Mutating a nanobody against RNA polymerase subunit omega

The target is DNA-directed RNA polymerase subunit omega: MLEPSIDLLQTKINSKYTLVTLSAKRARQISETKKVLVDNPKSHKYVGMALEEVYAEKLYLEEELSI

The starting nanobody, numbered sequentially, is: QVQLVESGGGSVQAGGSLRLSCAASGYTDGIVLTAWFRQAPGKGDERVAVIESVLGNPNYADSVKGRFTISQDNAKNTVYLQMNSLKPEDTALYYCASLVLYLDGRLRWNWGQGTQVTVSS

Backbone model:
């Protein structure tokens, strides 16, 4: 089973289009679970909370934790 | 869990067309994007095309621009790769992968097994 290079994957995650899609998916998750991964979020909207999670690095590729 | 199954591979003469399918099942609501990759003999992996699940914004490798089109049908949880004007150098194992966001904030790649495409001159 082949795996793509980590550099190619991280480049796509950093694109503005991937950020929009990621934030939308996460906002839907927050609306359903009511659980936010940052303490005391400043935003009152789910998409804003999702962006706070991105900037606080609470949404992450699993292999980044292996270091 | 997300499972990906590719189909649509086969043999075709140069100049021909094939359409590959990547069908997703399981936790498909978490899919952020899906990409097609290919592995040709004697070469490393090449990212061929990418599509984001919400906006549907495609991106292509220079080697396939104008010949390949990525698309999605979210009602069927399926991503397609339409391959036109095929060349012998397009011969490869084609596989899809989806980046999935889990509820605990993990992003993880999920891989298919691949489908062989062979283009004869």
């Amino acid at each position: 089973m082949l795996e793509p290079s980590i550099d190619l994957l991280q480049t796509k995650i950093n694109s503005k289009y991937t950020l929009v899609t990621l934030s939308a998916k996460r906002a839907r998750q927050i609306s359903e679970t009511k659980k936010v991964l940052v303490d005391n979020p400043k935003s009152h909207k789910y998409v804003g909370m999702a962006l706070e999670e991105v900037y606080a690095e609470k949404l992450y590729l699993e292999e980044e934790l292996s270091i | 869990q997300v499972q990906l199954v590719e189909s649509g591979g086969g043999s075709v003469q140069a100049g021909g067309s094939l359409r590959l399918s990547c069908a997703a099942s399981g936790y498909t609501d978490g899919i952020v994007l899906t990409a097609w990759f290919r592995q040709a003999p004697g070469k490393g992996d090449e990212r061929v095309a990418v599509i984001e699940s919400v906006l549907g914004n495609p991106n292509y490798a220079d080697s396939v621009k104008g010949r390949f089109t990525i698309s999605q049908d979210n009602a069927k949880n399926t991503v397609y790769l339409q391959m036109n004007s095929l060349k012998p150098e397009d011969t490869a194992l084609y596989y899809c992968a989806s980046l999935v966001l889990y509820l605990d904030g993990r992003l993880r790649w999920n891989w298919g097994q691949g489908t062989q495409v062979t283009v004869s001159s």

All structures and binding outcomes here are computed predictions, and none comes from an assay.

What is the expected outcome of R106Q with L107V, in the binder's CDR3 loop? Probably weaker binding. Originally, R106 forms a salt bridge with target E62, while L107 rests against target L22, Y60 and L61 and pairs its backbone with Y60 and E62. The variant cannot be placed reliably. Losing the charge or putting a branched valine into that pairing could be responsible.

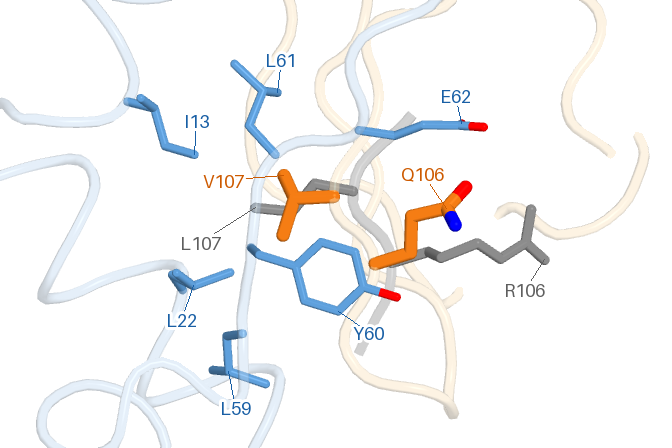
R106Q and L107V near target L22, Y60, L61 and E62, with old side chains gray, new ones orange and target residues blue. Here and below, any dashes link polar atoms that lie close in one sampled model; some don't hold up in repeat predictions, and the text doesn't count them.

Is E52D, in CDR2, likely to strengthen binding? Yes, that is the prediction. Glutamate forms a salt bridge with target K12 and a hydrogen bond to T18, whereas the shorter aspartate bonds to target T21. Binder L33 and R47 gain contacts while Q39, W109 and W111 lose some, so the benefit may lie in the overall fit. E52D joins the baseline.

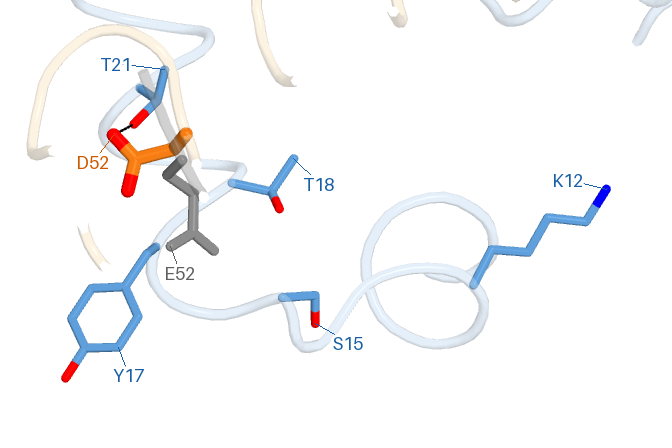
E52D beside target K12, Y17, T18 and T21.

Suppose L103V and G105L were present in CDR3. Would this be a poorer binder? Yes, a far poorer one is predicted. In the baseline, L103 touches target Q29 and T33, and G105 pairs its backbone with target Y60. No dependable arrangement emerges for the variant. The loop may need glycine's flexibility, but the two mutations are not tested separately.

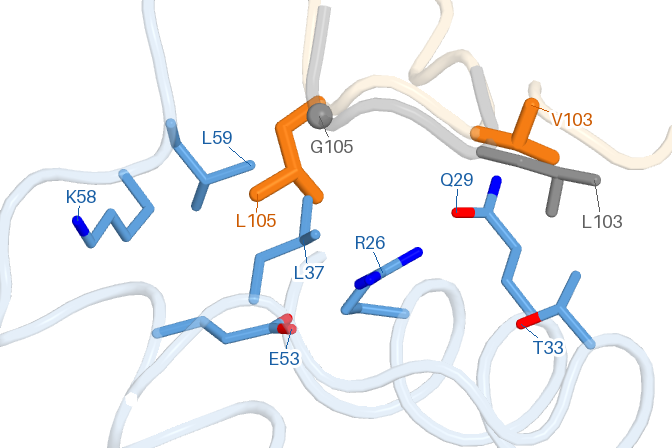
L103V and G105L near target R26, Q29, T33 and L59.

What is the predicted effect of Y27H, in CDR1? Negligible. Tyrosine hydrogen-bonds to target Q29, while histidine only grazes it, which suggests that this bond contributes little. The baseline keeps Y27.

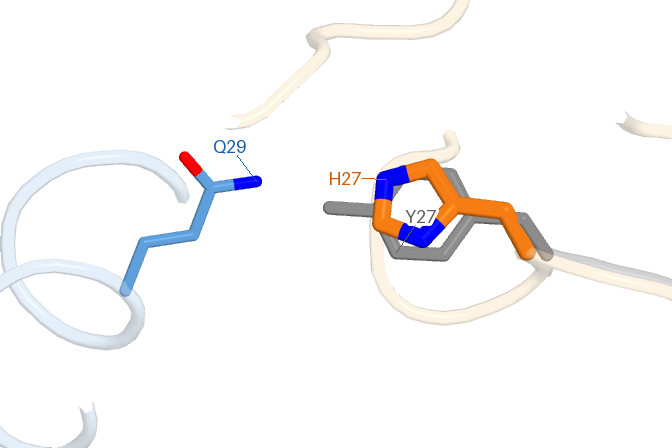
Y27H beside target Q29.

Plainly, does L101G in CDR3 help or harm? It harms predicted binding greatly. Leucine lies against L22, R26 and Q29 along a target helix, and its backbone bonds to Q29. Glycine has no side chain to cover that surface, and the variant has no reliable placement, so this leucine is probably an anchor.

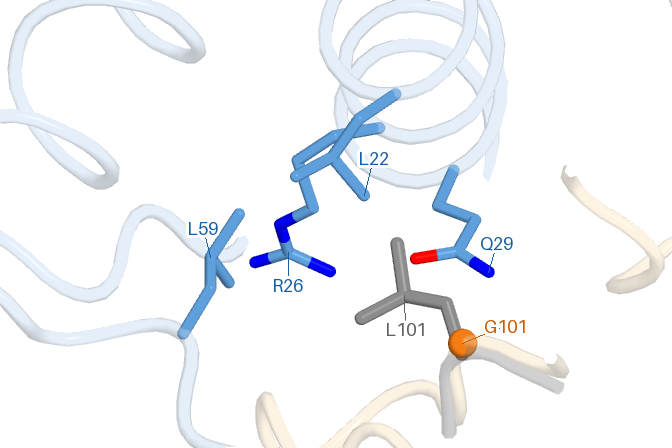
L101G among target L22, R26, Q29 and L59.

What outcome is expected from L55F with N57Y, in CDR2? Probably improved binding. L55 contacts target Y17 and V20, whereas phenylalanine covers V20 and A24, a helical turn apart. Binder Y57 only brushes target Y17, which asparagine lay against. A broad ring plausibly suits the nonpolar patch, though neither mutation can be credited alone. Both enter the baseline.

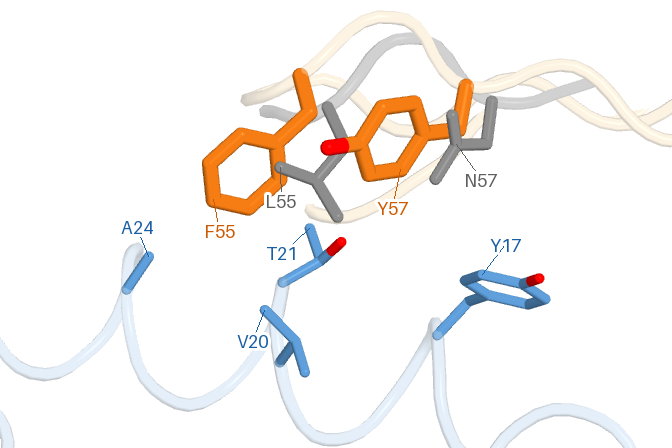
L55F and N57Y beside target Y17, V20, T21 and A24.

Is L107S likely to strengthen binding? Yes, by a large predicted margin. Serine gives up leucine's packing against target L22, Y60 and L61, keeps the backbone pairing with Y60 and E62, and adds a hydrogen bond to the Y60 backbone. The binder shifts: its V32 reaches target K25, its L33 meets target Y17, and its R47 leaves the like-charged target K12 to bond with the backbone of I67. A small polar residue seems to permit a better seating of the whole nanobody. This becomes the baseline.

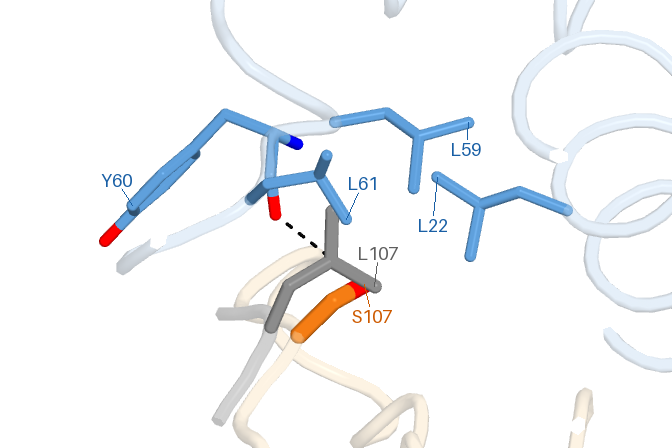
L107S beside target L22, L59, Y60 and L61.

Suppose S107A and W109L were present in CDR3. Would binding suffer? Yes, it is expected to. Alanine keeps the backbone pairing and touches target L61, but lacks serine's extra bond to Y60. W109 spans target L65 and I67 and bonds to the E63 backbone, while leucine retains only L65. Either loss could matter.

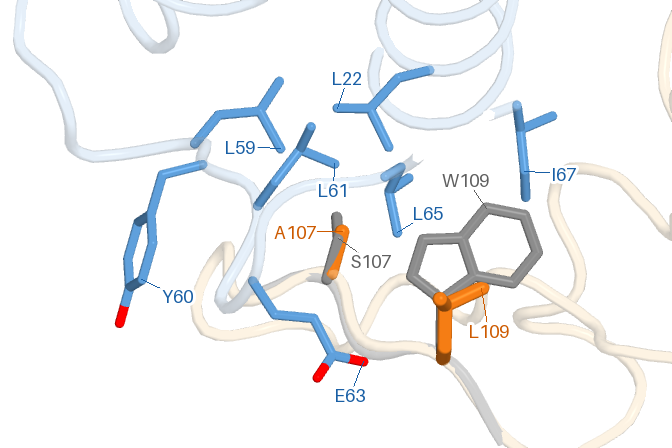
S107A and W109L near target Y60, L61, E63, L65 and I67.

What verdict describes the predicted effect of Y27F with W109Y? Decline. Binder position 27 only skims target Q29 with either ring. Tyrosine at 109 keeps target L65 but loses I67 and the bond to E63, and binder R47 also lets go of I67. The contacts point toward position 109, though this pair alone cannot establish that.

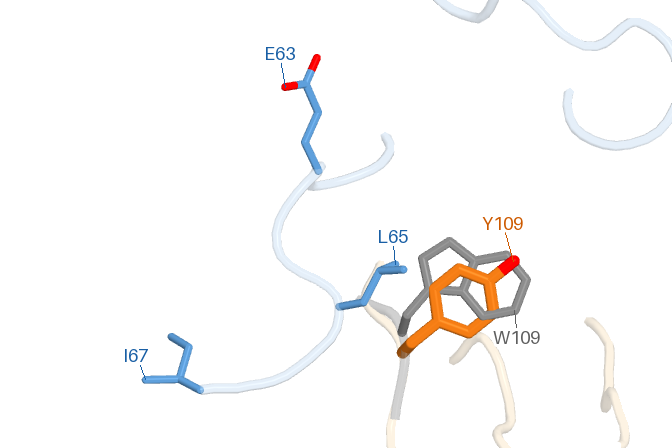
W109Y beside target E63, L65 and I67.

Does W109Y on its own help or harm? It harms predicted binding. Tyrosine again reaches target L65 without holding I67 or the E63 backbone. This mutation is therefore enough to cause a decline, probably because tryptophan's larger ring system and its NH group offer a geometry that tyrosine cannot copy.

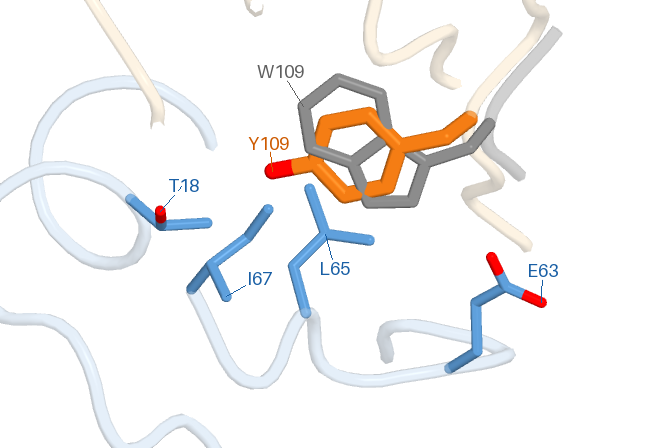
W109Y with target T18, E63, L65 and I67.

What is the expected outcome of I51M, in CDR2? Probably unchanged binding. Both side chains make only glancing contact with target Y17, so there seems little to gain or lose. The baseline keeps I51.

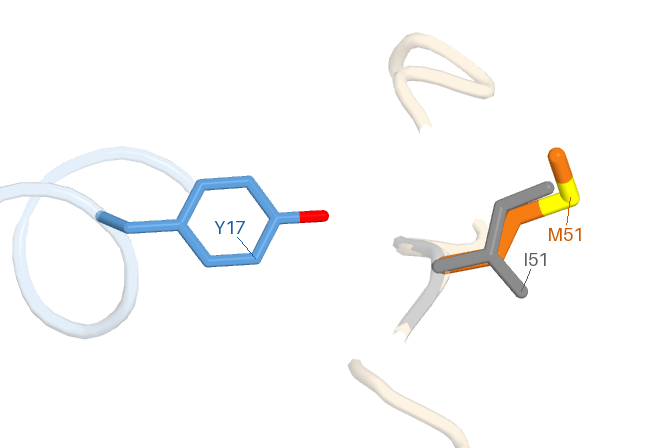
I51M near target Y17.

Is L99R, in CDR3, likely to strengthen binding? No, it is predicted to weaken it severely. Leucine makes a nonpolar contact with target L61. The variant's placement is uncertain, but a long, charged arginine would plausibly be costly to bury there.

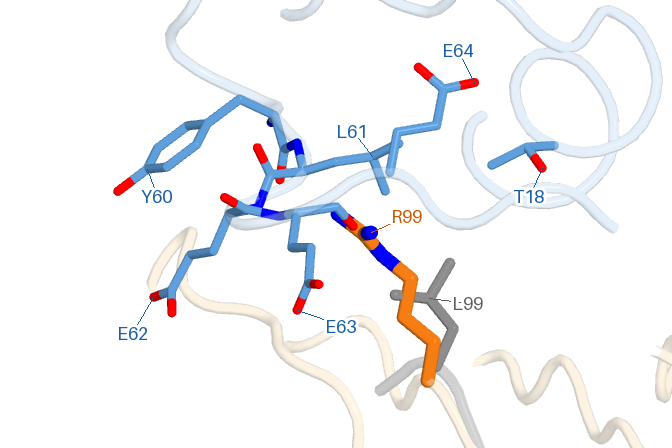
L99R laid onto the earlier design's pose, near target T18, L61 and E63.

Suppose S107K were present. Would this be a poorer binder? Yes, much poorer in the prediction. Lysine keeps the backbone pairing and lies against target L22, Y60 and L61, as leucine did, but loses serine's extra bond. The binder shifts, and its V32, L33 and R47 lose the contacts gained with serine. A long side chain here apparently buys local packing at the expense of the wider fit.

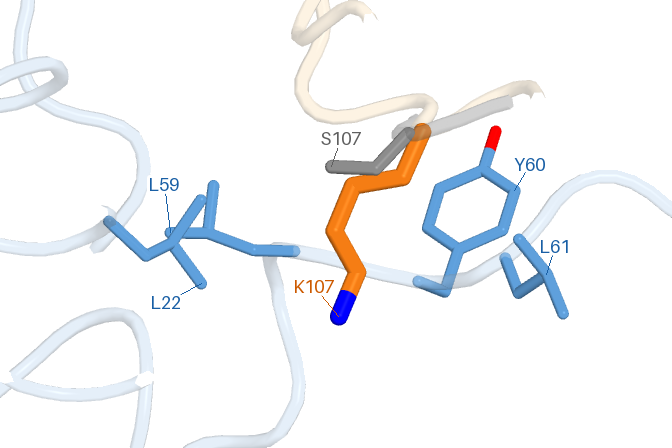
S107K near target L22, Y60 and L61, with the old binder laid onto the new pose.

What does L101D do to predicted binding? Decline, and a steep one. In this baseline, leucine is surrounded by target L22, K25, R26, Q29 and L59. Aspartate might seem to suit the two positive residues, yet no trustworthy complex results. As with glycine, the likely problem is lost nonpolar packing, since lysine and arginine also offer long hydrocarbon stems.

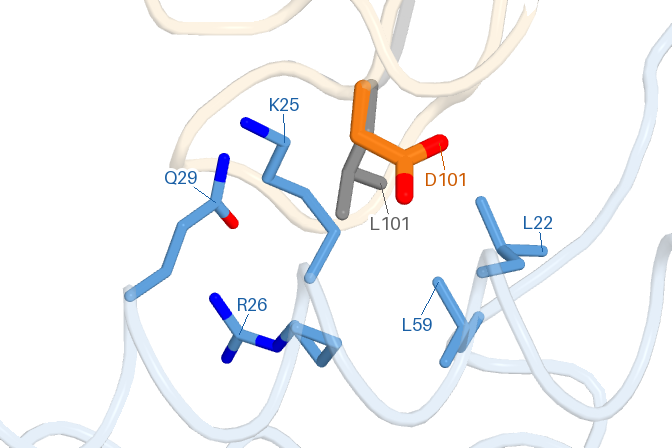
L101D laid onto the earlier design's pose, among target L22, K25, R26, Q29 and L59.

Plainly, does R108M in CDR3 help or harm? Neither, according to the prediction. Methionine still lies against target E62, but the salt bridges to it from both binder R108 and R106 disappear. These charge pairs may add little, as is common where water competes for them. The baseline keeps R108.

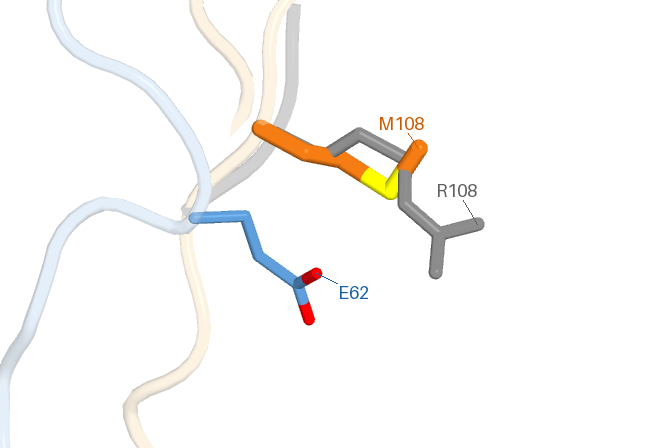
R108M beside target E62.

What is the expected outcome of W109N? Probably diminished binding. Asparagine makes a backbone hydrogen bond to target E63 but loses tryptophan's packing against L65 and I67. Together with the leucine and tyrosine variants, this suggests that the position needs a broad surface covering both residues.

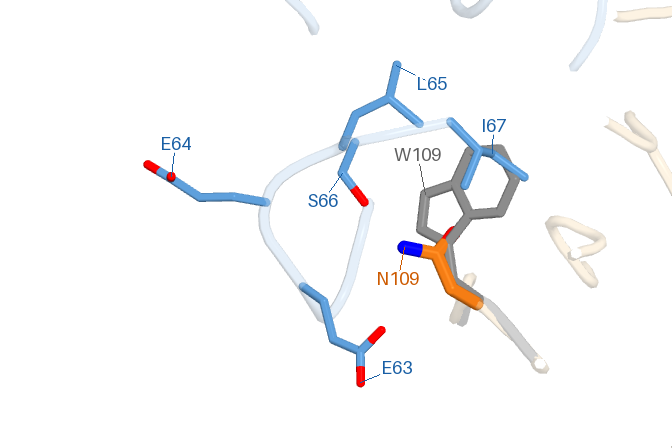
W109N beside target E63, L65 and I67.

The best design overall carries E52D, L55F, N57Y and L107S, and is predicted to bind far better than the start: QVQLVESGGGSVQAGGSLRLSCAASGYTDGIVLTAWFRQAPGKGDERVAVIDSVFGYPNYADSVKGRFTISQDNAKNTVYLQMNSLKPEDTALYYCASLVLYLDGRSRWNWGQGTQVTVSS

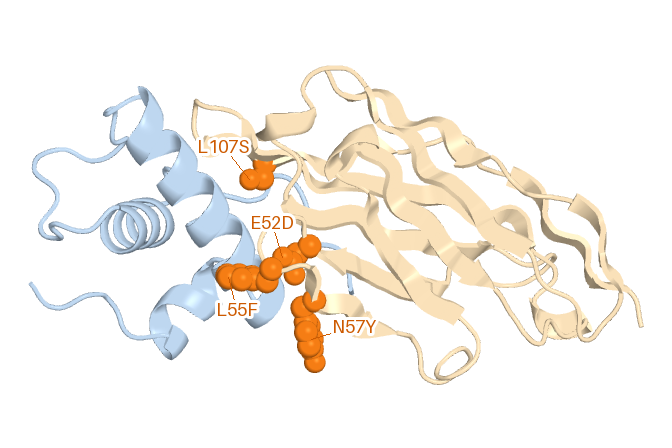
The whole final complex, with the target pale blue, the binder pale orange and the side chains that differ from the start as orange spheres.

What does this target want from a binder? The predictions favor a CDR3 whose backbone, at G105 and S107, pairs with target Y60 and E62, with small, polar serine the preferred residue at 107. Around that pairing they favor nonpolar anchors: L99 on target L61, L101 against the target helix from L22 to Q29, and W109 across target L65 and I67. In CDR2 they favor the short D52 beside target Y17 and T21, and the aromatic pair F55 and Y57, with F55 covering target V20, T21 and A24.

Binder positions 27, 51 and 108 tolerate the single mutations tried, without predicted gain. The predictions argue against long side chains at 107, charge at 99 or 101, glycine at 101 and smaller replacements for W109, as well as the pairs L103V with G105L and R106Q with L107V.